# Designing an antibody Fv against a GFA family protein

The target is a GFA family protein from Pseudoroseicyclus tamaricis. Its site consists mostly of loops, with some strand and helix residues.

Target sequence: MGEAPALEGRCICGGAGWWLAERPQDATTCNCTFCRRFGVMMAYAEDGPGGTITGETRLYLWGPRAIALHLCPTCGSYLGWTEVARGGPRRFAANLRLALDPDSVADIPVQPFEGLVSFEDLPKRGQCLADLWA

Starting Fv: VH: EVQLVESGGGLVQPGGSLRLSCAASGFTFSEYVIHWVRQAPGKGLEWVASIFLGMAYRSYADSVKGRFTISADTSKNTAYLQMNSLRAEDTAVYYCARDYYDEEGFESLAAFEYWGQGTLVTVSS VL: DIQMTQSPSSLSASVGDRVTITCRASQSVEYGELAWYQQKPGKAPKLLIYSDDKLQSGVPSRFSGSRSGTDFTLTISSLQPEDFATYYCQQIGDDGTYTFGQGTKVELK

Numbering is sequential along each chain. Binder residues are marked VH or VL, and unmarked residues belong to the target. The site spans C30 to F34, L59 to L69, V84 to R86 and F113 to F119. All structures and outcomes here are computed predictions, and real binding may differ. Each variant is made from the baseline, the best design so far.

## 1. VH positions 51, 52 and 57

VH changes I to Y at position 51, F to W at position 52 and Y to V at position 57. In the baseline, VH I51 rests on F119, VH F52 covers W62, G63 and P64, and VH Y57 meets P64 and A66.

The predicted outcome is a greatly destabilized complex, so the baseline stays. The Fv cannot be placed reliably. Enlarging two side chains while shrinking a third may spoil the fit of CDR-H2.

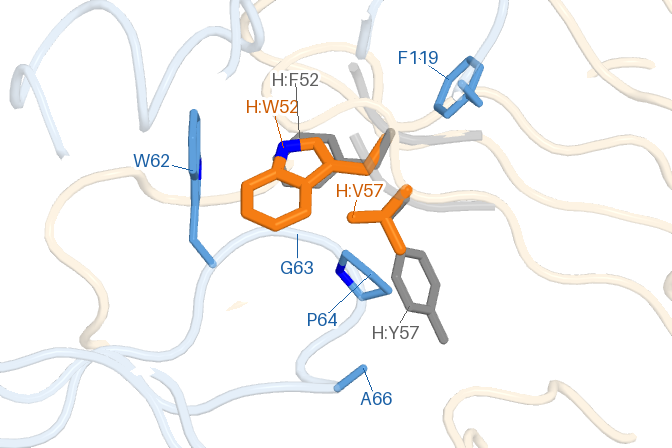
VH F to W at position 52 and Y to V at position 57, overlaid on the baseline pose near W62, P64 and A66, with old side chains gray, new ones orange and target residues blue. The close-ups each come from a single predicted structure, whose polar contacts are dashed; only those that persist from model to model count as bonds in the text.

## 2. VH position 30

VH changes S to P at position 30, where the serine's backbone hydrogen bonds to T33.

Due to this change, the modelled interaction is severely undermined, and serine stays. Proline only grazes T33, and VL I92 leaves P64, although VH E107 gains contact with Y60. The rigid ring probably disfavors the backbone arrangement that the hydrogen bond needs.

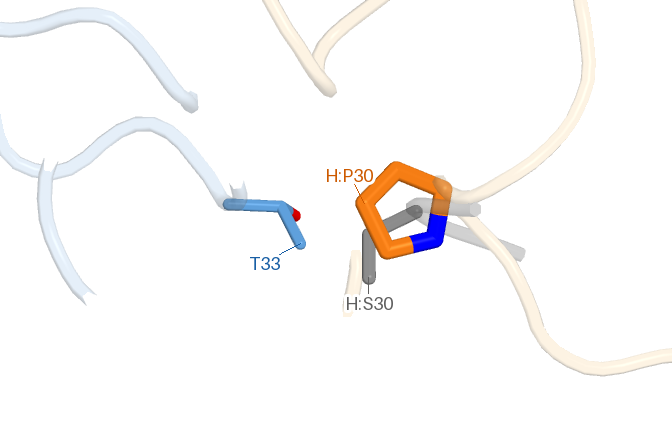
VH S to P at position 30, beside T33.

## 3. VH positions 108 and 109, VL position 92

VH changes S to Q at position 108 and L to K at position 109, and VL changes I to E at position 92. VH S108 hydrogen bonds with G63 and R65, VH L109 brushes R65, and VL I92 lies against P64.

Predicted binding is judged better, and this variant becomes the baseline. VH Q108 hydrogen bonds to W62 and the G63 backbone, while VH K109 has no lasting contact. VL E92 keeps P64, contacts R65 and bonds to its backbone. These polar contacts may together outweigh the loss of the VH F106 bond to Y60 and the VH E107 salt bridge to R65.

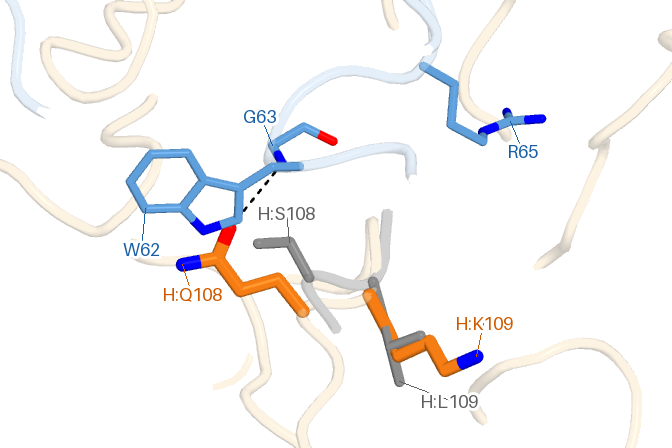
VH S to Q at position 108 and L to K at position 109, with W62, G63 and R65.

## 4. VH position 33, VL position 32

VH changes V to P at position 33, and VL changes G to R at position 32. VH V33 sits against G63 and P64, while VL G32 has no regular partner.

Binding-wise, the variant is predicted to be badly impaired and is dropped. No dependable pose emerges. Proline may distort CDR-H1, or arginine may crowd CDR-L1.

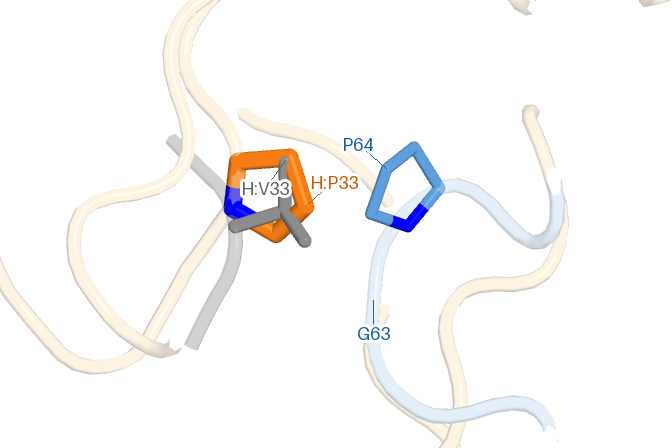
VH V to P at position 33, with G63 and P64.

## 5. VH positions 29 and 105

VH changes F to L at position 29 and G to Y at position 105. Neither old residue consistently touches the target.

This form is expected to perform better than the baseline and replaces it. VH L29 stays off the target and VH Y105 only skims Y60, but VH F106 regains its Y60 bond and VH E107 reaches L61 and bridges to R65. The benefit seems indirect, perhaps from a reshaped CDR-H3. It comes despite lost contacts between VH E31 and R37, VH V33 and G63, and VH L53 and T33.

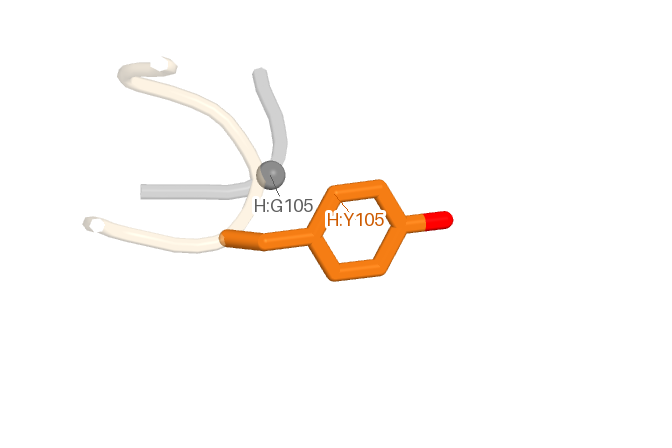
VH G to Y at position 105, with no target residue near enough to draw.

## 6. VH positions 52 and 57, VL position 31

VH changes F to Y at position 52 and Y to R at position 57, and VL changes Y to F at position 31. VH F52 covers W62 to P64, VH Y57 meets P64 and I67, and VL Y31 lies against L61 and V84.

In the prediction, these changes appear to compromise binding heavily, and none is kept. The binding pose becomes uncertain. An added hydroxyl and charge may suit the largely nonpolar patch around P64 poorly, though no single change can be blamed.

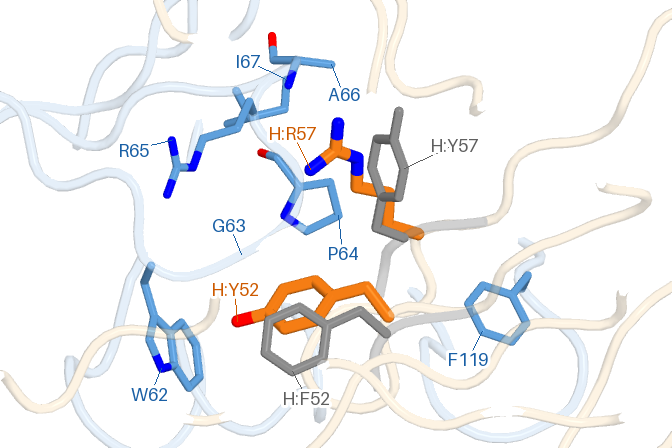
VH F to Y at position 52 and Y to R at position 57, overlaid on the baseline pose near W62, P64 and I67.

## 7. VH position 110

VH changes A to G at position 110, a CDR-H3 residue without a persistent target contact.

The computed outcome is a more stable complex, making this the baseline. Glycine also stays off the target, while VL Y31 gains R65 and VL E92 loses P64. Extra backbone freedom may help the loop settle, but the contacts offer no clear explanation.

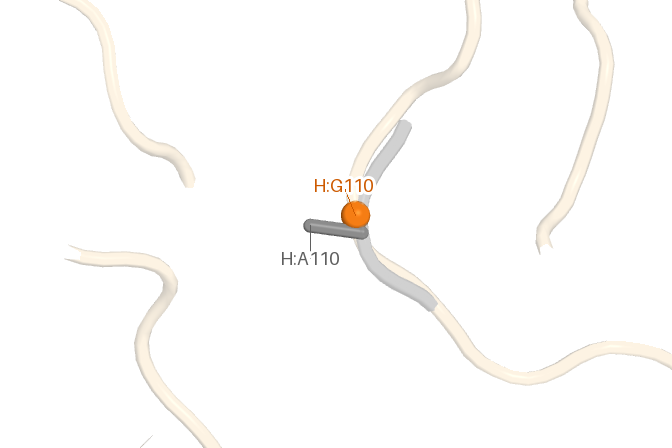
VH A to G at position 110, with no target residue near enough to draw.

## 8. VL position 92

VL changes E to D at position 92. The glutamate lies against R65 and hydrogen bonds to its backbone.

The modelled interaction is essentially undisturbed, and the baseline stays. Aspartate touches R65 without the hydrogen bond, VL Y31 loses R65, and VL D94 loses its packing against A85. The bond from the longer acid therefore seems dispensable.

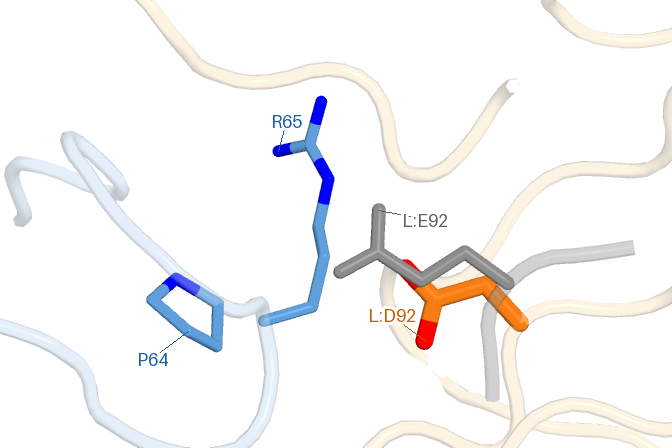
VL E to D at position 92, with P64 and R65.

## 9. VH position 108, VL position 94

VH changes Q back to S at position 108, and VL changes D to Y at position 94. VH Q108 touches G63 and bonds through its backbone to W62 and R65. VL D94 contacts V84 and A85, sharing a backbone hydrogen bond with A85.

Predicted binding is judged worse, so neither change is kept. VH S108 holds W62 and G63 but loses R65. VL Y94 trades A85 for R65, and VL Y31 leaves L61 and V84. R65 now bridges to VL E33 and VL E92 instead of VH E107. The bulky tyrosine may rearrange this edge, though serine could also contribute.

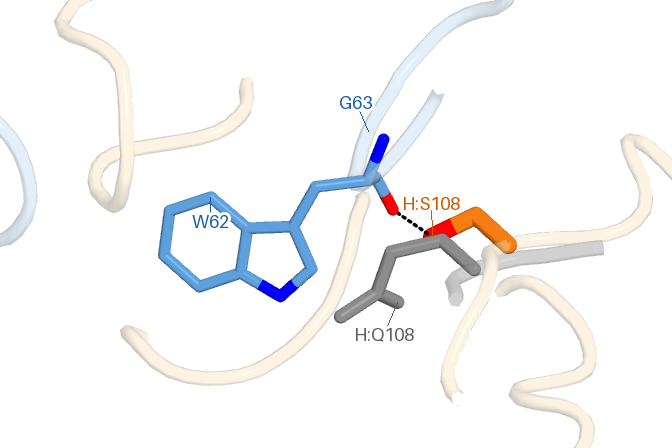
VH Q to S at position 108, with W62 and G63.

## 10. VH position 53

VH changes L to I at position 53, where leucine nestles against L116 and F119.

Binding-wise, the variant is modelled as impaired, and leucine stays. Isoleucine has the same partners, so the contacts do not explain the result. Branching nearer the backbone may fit less comfortably.

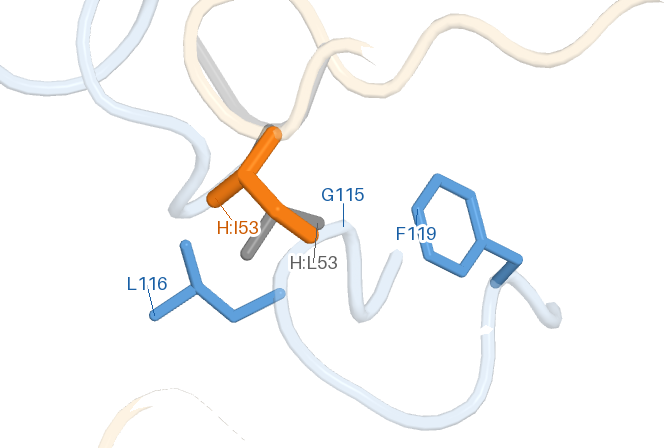
VH L to I at position 53, with G115, L116 and F119.

## 11. VH position 58, VL position 93

VH changes R to S at position 58, and VL changes G to S at position 93. VH R58 leans on F119, and VL G93 grazes R65.

This form is expected to perform worse than the baseline and is set aside. Both serines keep those partners, but VL Y31 loses R65. Serine may cover F119 less fully than arginine, or CDR-L3 may need glycine's flexibility.

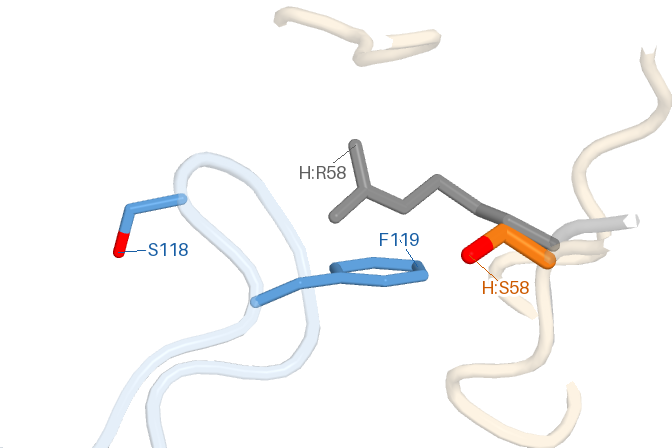
VH R to S at position 58, with S118 and F119.

## 12. VL position 98

VL changes Y to H at position 98, where tyrosine only brushes P64.

In the prediction, the change appears neutral, and the baseline stays. Histidine has no lasting contact, VL E30 gains V84, and VL Y31 loses R65. The position is probably peripheral.

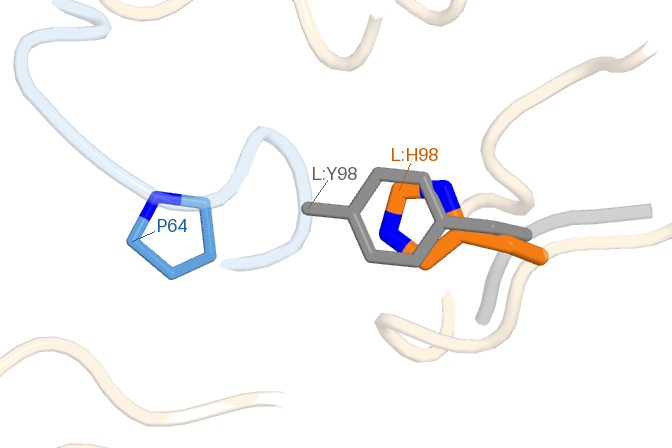
VL Y to H at position 98, beside P64.

## 13. VH position 56

VH changes A to D at position 56. The alanine tucks against C32 and G115.

The predicted outcome is a strongly destabilized complex, and alanine stays. Aspartate meets F113 and F119 instead. VH L53 loses L116, VH G54 its bond to T33, and VH E107 its bridge to R65. A larger, charged group in this nonpolar spot probably displaces CDR-H2.

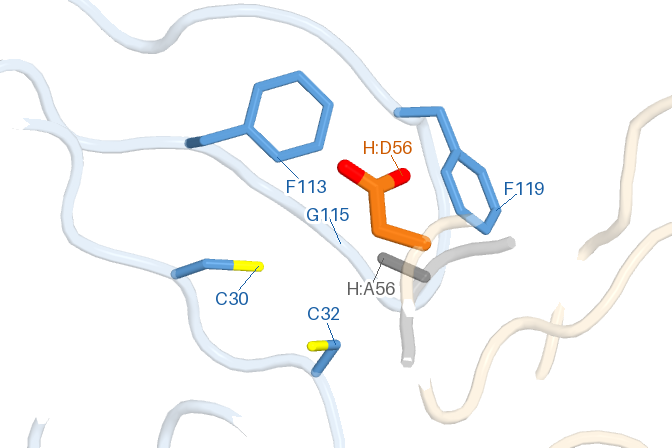
VH A to D at position 56, with C32, F113, G115 and F119.

## 14. VH position 54, VL position 95

VH changes G to S at position 54, and VL changes D to T at position 95. VH G54 shares backbone hydrogen bonds with T33 and F34, while VL D95 skims A66 and A85.

Due to these changes, the modelled interaction is undermined, and both are dropped. Each position keeps its contacts and VH S54 adds W62, but VH M55 loses L69 and VL Y31 loses R65. Serine may nudge CDR-H2, though its effect cannot be separated from threonine's.

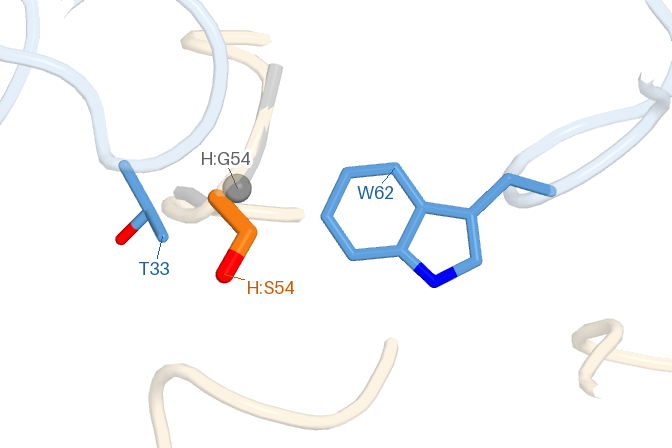
VH G to S at position 54, with T33 and W62.

## 15. VH positions 54 and 101

VH changes G to A at position 54 and Y to V at position 101. VH G54 bonds to T33 and F34, and VH Y101 lightly touches Y60 and W62.

Predicted binding is judged about equivalent, so the baseline stays. VH A54 keeps the backbone bonds and adds W62, while VH V101 has no regular partner. The Y60 bond passes from VH F106 to VH Y105, and VH F106 and VH E107 engage W62. A methyl group seems tolerable at VH position 54, unless the two changes offset each other.

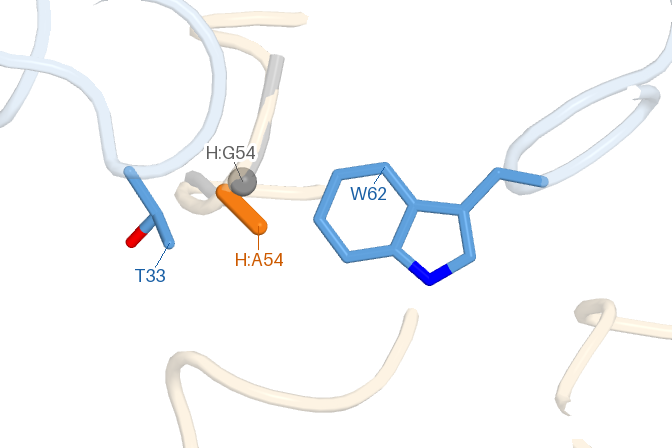
VH G to A at position 54, with T33 and W62.

## What this target wants from a binder

The best design is variant 7, predicted to bind far better than the start. In VH it carries F to L at position 29, G to Y at position 105, S to Q at position 108, L to K at position 109 and A to G at position 110. In VL it carries I to E at position 92.

Final Fv: VH: EVQLVESGGGLVQPGGSLRLSCAASGFTLSEYVIHWVRQAPGKGLEWVASIFLGMAYRSYADSVKGRFTISADTSKNTAYLQMNSLRAEDTAVYYCARDYYDEEYFEQKGAFEYWGQGTLVTVSS VL: DIQMTQSPSSLSASVGDRVTITCRASQSVEYGELAWYQQKPGKAPKLLIYSDDKLQSGVPSRFSGSRSGTDFTLTISSLQPEDFATYYCQQEGDDGTYTFGQGTKVELK

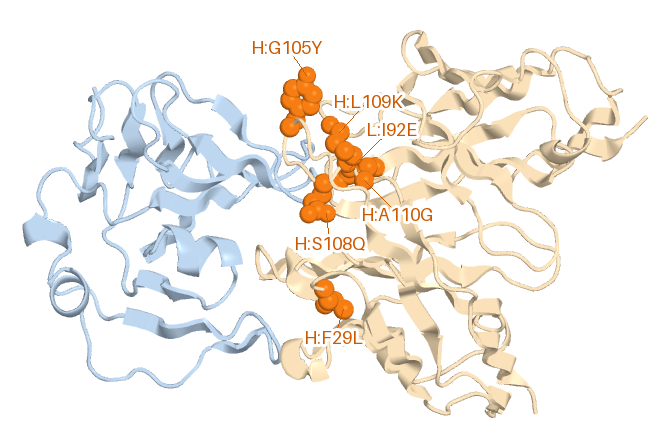
The final complex, with the target pale blue, the binder pale orange and side chains that differ from the start as orange spheres.

The predictions favor keeping CDR-H2 intact. That means aromatic VH F52 and VH Y57 around P64, nonpolar VH M55 against W62, I67 and L69, and VH I51, VH L53 and the long VH R58 against F119. Small residues suit VH position 54, whose backbone pairs with T33 and F34, and VH position 56, beside C32 and G115.

Along Y60 to R65, they favor polar contacts: backbone hydrogen bonds from VH F106 and VH Q108, a salt bridge from VH E107, and either acid at VL position 92. Glycine is preferred to alanine at VH position 110, while VL Y31 and VL D94 hold the edge around V84.

They argue against proline at VH position 30, isoleucine at VH position 53 and aspartate at VH position 56. Replacing the CDR-H2 aromatics or putting proline at VH position 33 also looks risky, although that evidence comes only from combined changes.